# Editing a minibinder against a bacterial DNA methyltransferase

The surface this binder covers joins a strand and loop near the target's N-terminus to an arginine-bearing loop and two helices, mixing nonpolar side chains with charged ones. It belongs to methylated-DNA--protein-cysteine methyltransferase, a DNA repair protein, here from a Bacillota bacterium.

Target sequence: MRVYKHYTPLGLILLAEEEQRFVKIWLADSDEEQAHRRSPLLPQPYASDLDLYFRGETVEFNWPLKLVGTPFQKRVWQELLQIPYGKTTTYKQLGEKIGTKGYRAVGQAVGANPLIIVVPCHRVLAARGLGGYSCGLEMKQSLLRLEKILREERAR

Starting binder sequence: SVEEGYKELEKAMLAVFKEHPDDKDGQKDLRDLFEFSKNHLKSEDFIKRAIKILEEGVKNGLSPQKIYDNLRKAILEQNKKEFDEVLNN

Backbone model:
Amino acid sequence: MRVYKHYTPLGLILLAEEEQRFVKIWLADSDEEQAHRRSPLLPQPYASDLDLYFRGETVEFNWPLKLVGTPFQKRVWQELLQIPYGKTTTYKQLGEKIGTKGYRAVGQAVGANPLIIVVPCHRVLAARGLGGYSCGLEMKQSLLRLEKILREERAR
Amino acid sequence: SVEEGYKELEKAMLAVFKEHPDDKDGQKDLRDLFEFSKNHLKSEDFIKRAIKILEEGVKNGLSPQKIYDNLRKAILEQNKKEFDEVLNN
């Protein structure tokens, strides 16, 4: 397993690769930033894809992924991958699409997404409001604004 | 120009390496930040700031670790600034 690093406006992102497929993408905390200081930089074309995304470009992440989880989790994550850039769904609609009324379980699977940004869990909303997000609501709001889903807020 | 600016930034980085020839890990750390900056940051103001960080680091006898920390902070601040501009457009 190899871990790459990439500096982003949200902080240092770490990307774990196994057998030439990405298995985990996450924000580093301060301990992880130190531990991975000398990890290799994310190679092309993946680095360019992330840079373009954070510049507000429409990017389709055609990355090799390895989804590791329960069959239910993988079904949820595979449906997340179908949500286009700039579009959203709700937890209810997602549950209906995979044939379940277990919306709490759907939400838990969405929150367990191992590959942030590339598997677009930030595009899943509650019926009222944003819902949750594994990396916090501020990050979710930023990603939704970047994709032009949320309207303008005060400049930061 | 941005291209000329990064040539000057590289010269400043190499001056740090000359002051710390045995710190190969520190040299690699600074080169990683340089390569990231060159490929991803196109602001002349940032480049001037980065050059100043490296030159003052040499002048003040800072370790490559401290210079790395200062440059990394500047990169993150520039990334954040550019991102905020994108969000406001």

The 89-residue minibinder meets the target with its second and fourth helices. Each trial edits the incumbent, the best design so far, and is compared with it. All structures and binding outcomes here are computational estimates, and none has been measured.

## Trial 1: Val86 to Tyr

Problem: Is the binder predicted to improve when Val86 is changed to Tyr?

Solution: It appears not; predicted binding worsens. Val86, near the end of helix 4, rests against the target's Arg55. Tyr keeps that contact, reaches target Gly56 and Leu146, and hydrogen-bonds to the Arg55 backbone. However, the binder's His40 loses its own bond to that backbone, so the large ring may disturb its neighbours. The edit is dropped.

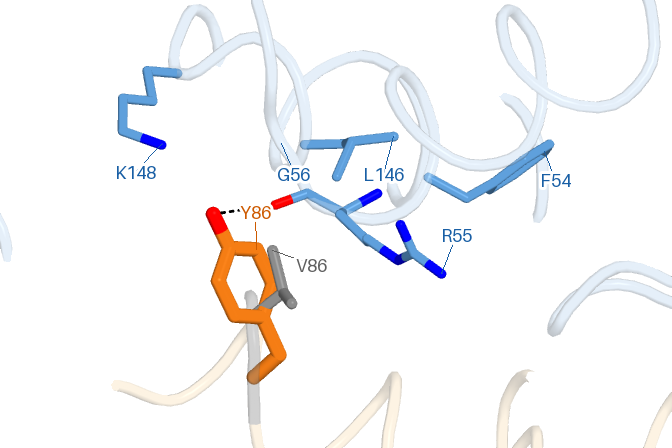
Val86 to Tyr near target Arg55, Gly56 and Leu146, with the old side chain gray, the new one orange and target residues blue. Each close-up shows one of several predicted models, with close polar atoms joined by dashes; the description keeps to bonds found in a majority of the models.

## Trial 2: Leu87 to Met

Problem: Is changing Leu87 to Met bad news for predicted binding?

Solution: Yes, it suffers. Leu87 in helix 4 lies against target Arg145 and Leu146. With Met, the binder cannot be placed reliably, so the new contacts are unknown. Leucine's compact, branched shape may fit better than a flexible chain. Leu87 stays.

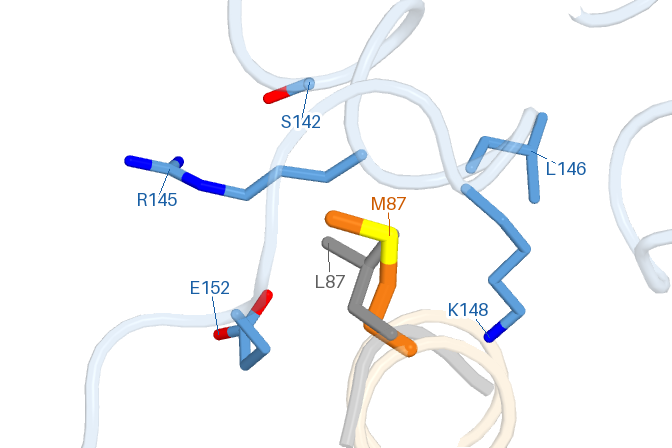
Leu87 to Met beside target Ser142, Arg145 and Leu146.

## Trial 3: Asp29 to Ser and Val86 to Ser

Problem: Would Asp29 to Ser with Val86 to Ser be expected to mature affinity?

Solution: No, predicted affinity erodes sharply. Asp29 in helix 2 forms salt bridges with target Arg37 and Arg38, while Val86 gives target Arg55 a nonpolar surface. Serine supplies neither the charge nor that surface. The variant has no dependable modelled pose, and the blame cannot be divided between the edits. Both are discarded.

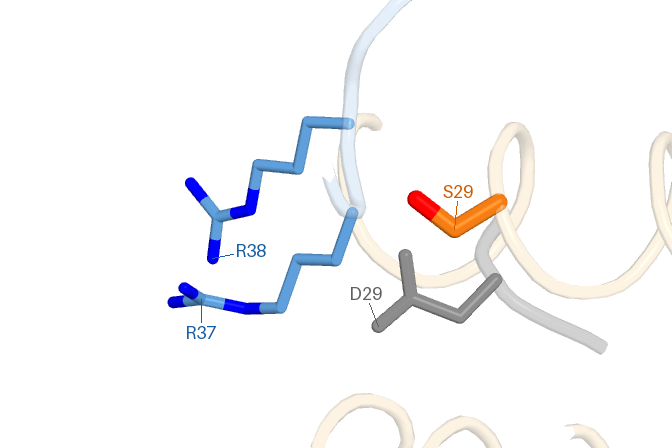
Asp29 to Ser near target Arg37 and Arg38.

## Trial 4: Phe36 to Leu

Problem: Does Phe36 to Leu strengthen predicted binding?

Solution: No, it stays about the same. Phe36 in helix 2 leans on target Tyr7, and Leu does too, suggesting that this contact does not require an aromatic ring. Some contacts elsewhere lapse, including the salt bridge from binder Asp32 to target Lys5, without evident cost. The incumbent keeps Phe36.

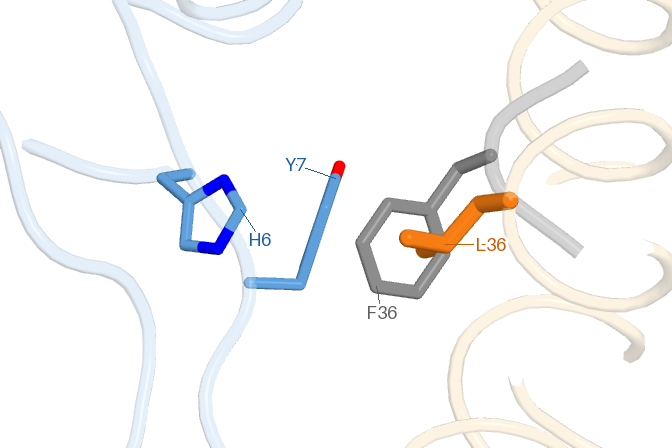
Phe36 to Leu beside target His6 and Tyr7.

## Trial 5: Asp29 to Gly and Asn89 to Arg

Problem: Is the variant with Asp29 to Gly and Asn89 to Arg predicted to bind more strongly than the incumbent?

Solution: No, the two are roughly equivalent. Gly29 gives up the salt bridges to target Arg37 and Arg38. At the binder's tail, Asn89 only grazes target Lys148, and Arg finds no lasting partner. Unless the edits offset each other, those bridges seem dispensable, which casts suspicion on Val86 to Ser in trial 3. Neither edit is kept.

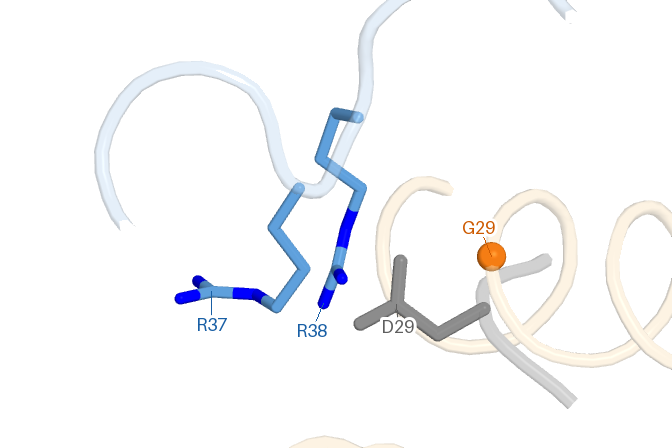
Asp29 to Gly near target Arg37 and Arg38.

## Trial 6: Asp25 to Glu

Problem: Does the binder improve in the model with Asp25 to Glu?

Solution: It appears not; predicted binding hardly changes. Asp25 in helix 2 touches target Arg38 and pairs with its charge. Glu, one carbon longer, does both as well, probably because the flexible arginine accommodates either length. The incumbent stands.

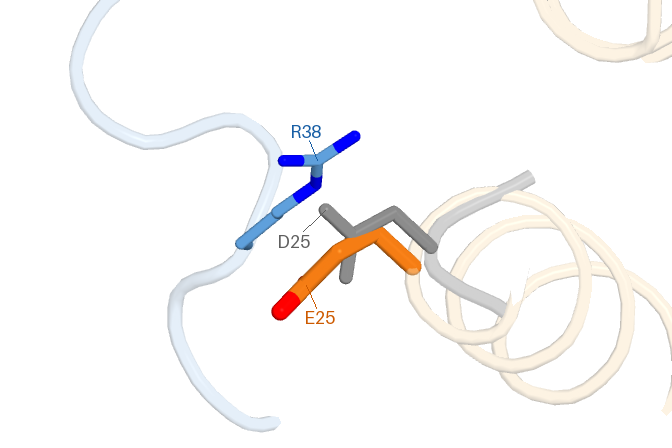
Asp25 to Glu beside target Arg38.

## Trial 7: Asp25 to Tyr

Problem: Does Asp25 to Tyr spell trouble for predicted binding?

Solution: No, it is about neutral. Tyr still lies against target Arg38 but cannot form the salt bridge. Either the ring's contact compensates or the bridge contributes little. The edit is not adopted.

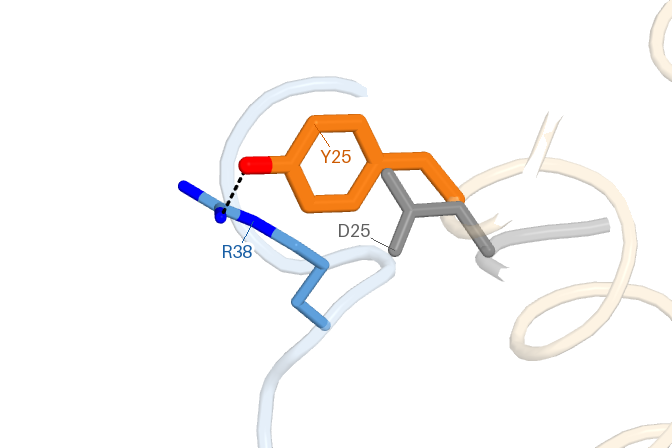
Asp25 to Tyr beside target Arg38.

## Trial 8: Phe83 to Tyr and Asn88 to Pro

Problem: Would Phe83 to Tyr with Asn88 to Pro count as affinity maturation in the model?

Solution: No, predicted affinity falls steeply. Phe83 in helix 4 nestles among target Pro9, Phe54, Ser142 and Leu146, while Asn88 just brushes target Arg145. The variant yields no trustworthy pose. A hydroxyl could be costly in that largely nonpolar pocket, and proline could distort the end of the helix, but the trial cannot separate these explanations. Both edits are rejected.

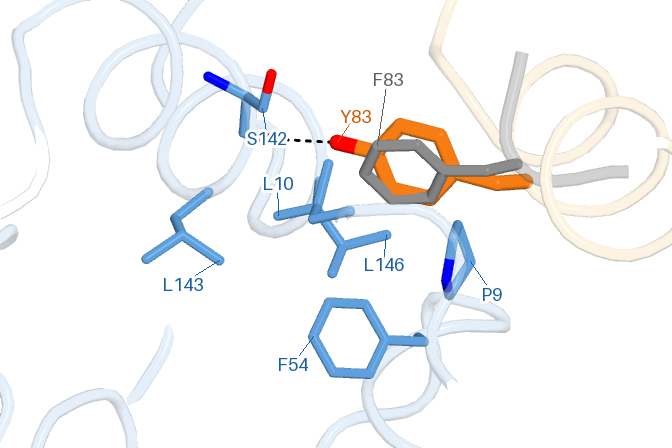
Phe83 to Tyr among target Pro9, Phe54, Ser142 and Leu146.

## Trial 9: Leu76 to Phe

Problem: Is Leu76 to Phe expected to strengthen binding?

Solution: Yes, predicted binding strengthens. Leu76 in helix 4 makes only glancing contact with target Tyr7 and Thr8. Phe instead skims target Pro9, Leu10 and Gly11. The broader ring may cover this loop better, though such light contacts do not fully explain the gain. The Phe76 design becomes the incumbent.

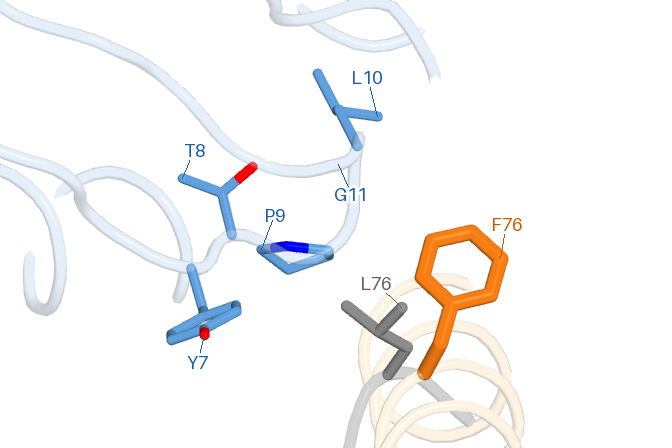
Leu76 to Phe along target residues Tyr7 to Gly11.

## Trial 10: Asp25 to Glu and Arg72 to Glu

Problem: Is the variant with Asp25 to Glu and Arg72 to Glu a stronger binder than the incumbent in the model?

Solution: Yes, it is predicted to be stronger. Arg72 in helix 4 touches target Tyr7 and forms a salt bridge with target Glu33. Glu72 gives up that bridge but stays against Tyr7 and hydrogen-bonds to it. Binder Ile75 and Phe76 also settle onto Tyr7, and Phe76 reaches target Leu12. Glu25 still touches target Arg38, here without a salt bridge.

Asp25 to Glu was neutral in trial 6, which points toward Glu72 and the closer fit around Tyr7. That remains an inference, since the incumbent has changed and Glu72 is not tested alone. Both edits carry forward.

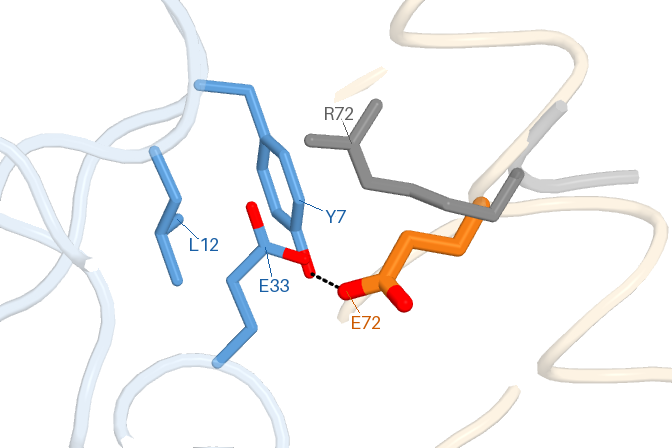
Arg72 to Glu near target Tyr7, Leu12 and Glu33.

## Trial 11: Tyr68 to Ile

Problem: Is the binder predicted to benefit from Tyr68 to Ile?

Solution: It appears not; computed binding worsens. Tyr68 in helix 4 hydrogen-bonds to target Tyr7 and rests on target Arg37. Ile keeps only the Arg37 contact. New salt bridges, from binder Asp32 to target Lys5 and binder Asp69 to target Arg37, do not make up the difference. The tyrosine's reach and hydroxyl probably matter, and it stays.

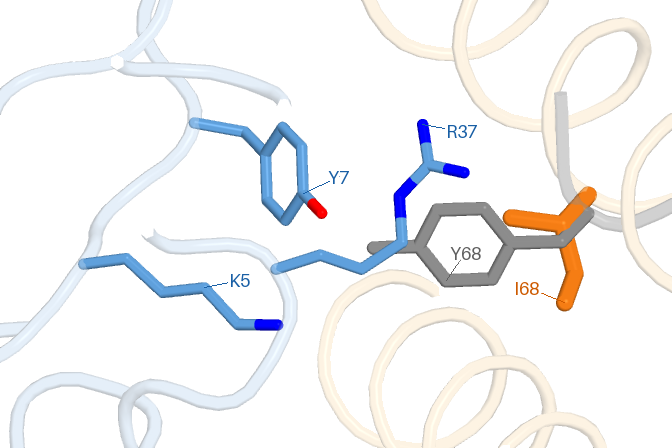
Tyr68 to Ile near target Lys5, Tyr7 and Arg37.

## Trial 12: Val86 to Tyr

Problem: On the present incumbent, is Val86 to Tyr bad news for predicted binding?

Solution: Yes, it suffers badly. Where Val touches target Arg55, Tyr again extends to Gly56 and Leu146, this time hydrogen-bonding to target Lys148. Farther away, binder Gln65 loses its bond to target Arg37, and binder Phe36 and Asn79 part from target His6 and Thr8 respectively. As in trial 1, the bulky ring may gain local contacts at the expense of the overall fit. Val86 remains.

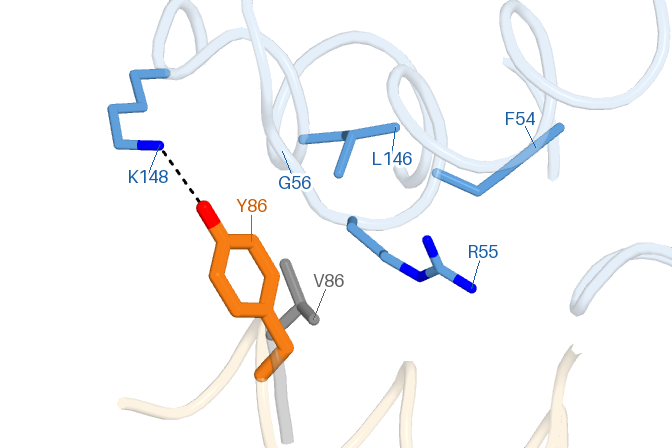
Val86 to Tyr near target Arg55, Gly56, Leu146 and Lys148.

## Trial 13: Leu87 to Phe

Problem: Would Leu87 to Phe be considered affinity-maturing in the predictions?

Solution: No, computed affinity erodes severely. In this incumbent, Leu87 fits against target Ser142, Arg145 and Leu146, with a backbone hydrogen bond to Arg145. Phe keeps touching Arg145 and Leu146 but loses Ser142 and the bond. The Gln65 bond to target Arg37 also disappears. Since Met fared poorly too, the site seems to select for leucine's shape as well as its hydrophobicity. Leu87 is retained.

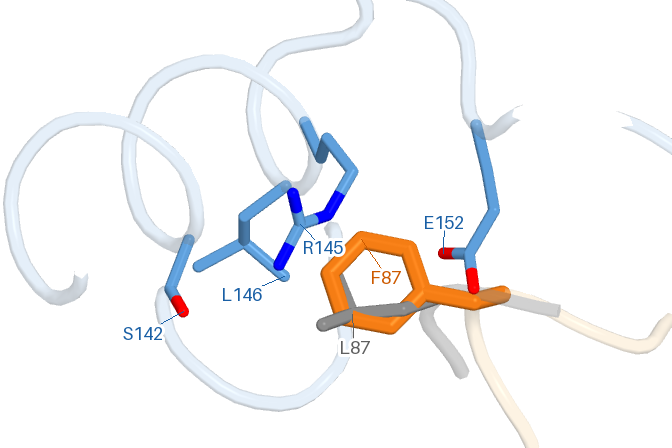
Leu87 to Phe beside target Ser142, Arg145 and Leu146.

## Trial 14: Asn79 to Gln

Problem: Does Asn79 to Gln strengthen modelled binding?

Solution: No, it holds about level. Asn79 in helix 4 touches target Thr8. The longer Gln spans target Tyr7, Thr8 and Pro9 and hydrogen-bonds to the backbone of Tyr7 and Thr8. Those bonds may merely repay the cost of taking the amide away from water. The incumbent is unchanged.

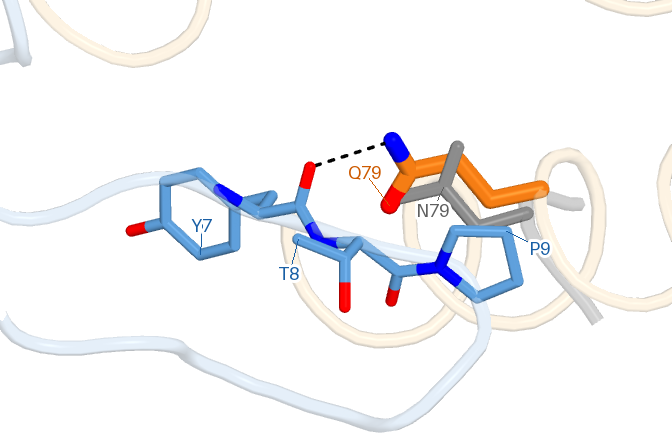
Asn79 to Gln beside target Tyr7, Thr8 and Pro9.

## Trial 15: His40 to Leu

Problem: Is the His40 to Leu variant expected to bind more strongly than the incumbent?

Solution: No, it is predicted to be weaker. His40 in helix 2 lies against target Asp51 and hydrogen-bonds to it. Leu keeps the contact and a backbone hydrogen bond with target Arg55, but its side chain offers the carboxylate no polar partner, a likely reason for the decline. Binder Phe36 also loses touch with target His6 and Leu41. His40 stays.

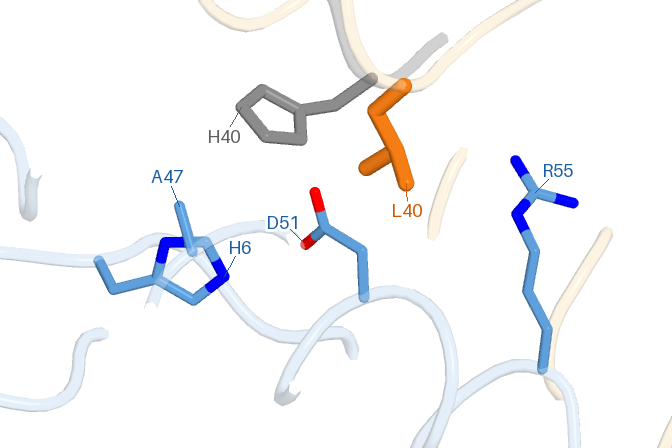
His40 to Leu near target Asp51 and Arg55.

## Trial 16: Asn79 to Tyr

Problem: Does Asn79 to Tyr improve the binder in the model?

Solution: It appears not; predicted binding worsens. Tyr adds target Pro9 to the Thr8 contact that Asn makes. Meanwhile, binder Phe36 comes away from target His6 and Leu41, and binder Gln65 loses its bond to target Arg37. The ring may be too large to sit here without shifting the binder. The edit is set aside.

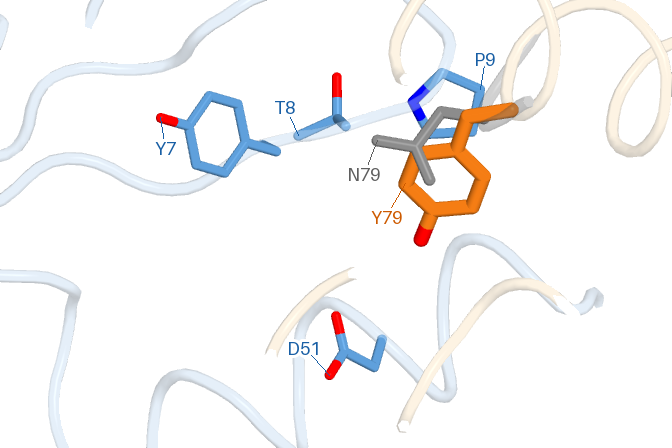
Asn79 to Tyr beside target Tyr7, Thr8 and Pro9.

## Trial 17: Asn79 to Leu

Problem: Is Asn79 to Leu bad news for predicted binding?

Solution: No, it is good news: predicted binding rises. Leu extends the contact from target Thr8 to Tyr7 and Pro9, although binder Ile75 slips off Tyr7. It covers the same residues as Gln without a polar group to bury, and it is smaller than Tyr. A medium-sized nonpolar side chain therefore seems to suit this spot. Leu79 joins the incumbent.

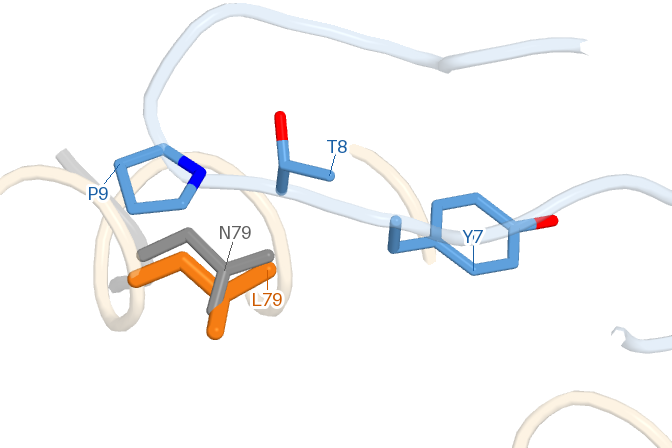
Asn79 to Leu beside target Tyr7, Thr8 and Pro9.

## What the target wants from a binder

The best design carries Asp25 to Glu, Arg72 to Glu, Leu76 to Phe and Asn79 to Leu. It is predicted to bind far better than the starting design, and its interface is modelled with confidence.

Final binder sequence: SVEEGYKELEKAMLAVFKEHPDDKEGQKDLRDLFEFSKNHLKSEDFIKRAIKILEEGVKNGLSPQKIYDNLEKAIFEQLKKEFDEVLNN

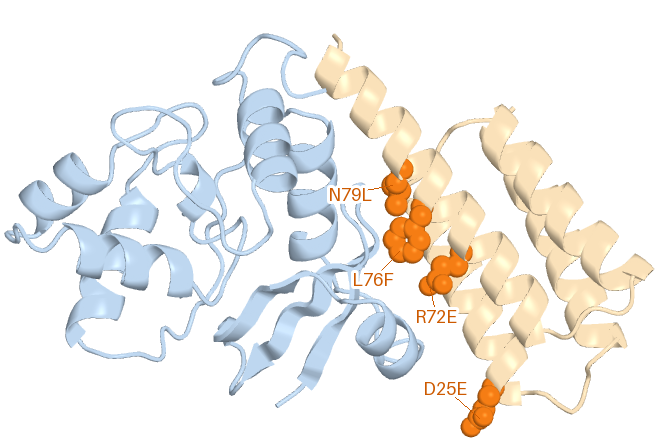
The whole final complex, with the target pale blue, the binder pale orange and side chains that differ from the start as orange spheres.

The predictions favor close coverage of the target from Tyr7 to Leu12 by the binder's helix 4. That means an aromatic Phe76 and a medium, nonpolar Leu79, with Tyr68 and Glu72 hydrogen-bonding to target Tyr7, although Glu72 is supported only as part of a pair. Farther along, they favor keeping Phe83 in the pocket formed by target Pro9, Leu10, Phe54, Ser142 and Leu146, a small nonpolar Val86 against target Arg55, and Leu87 against target Arg145 and Leu146.

On the binder's helix 2, the predictions favor a hydrogen-bonding His40 opposite target Asp51. Position 36 accepts Phe or Leu, and the acidic residues at 25 and 29, facing target Arg37 and Arg38, appear more negotiable.

They argue against Tyr at binder positions 79 and 86, Met or Phe at 87, Ile at 68 and Leu at 40. They also disfavor Ser29 with Ser86, and Tyr83 with Pro88. Extra contacts alone are a poor guide here: the predictions favor side chains that fit their own site while leaving the rest of the interface seated.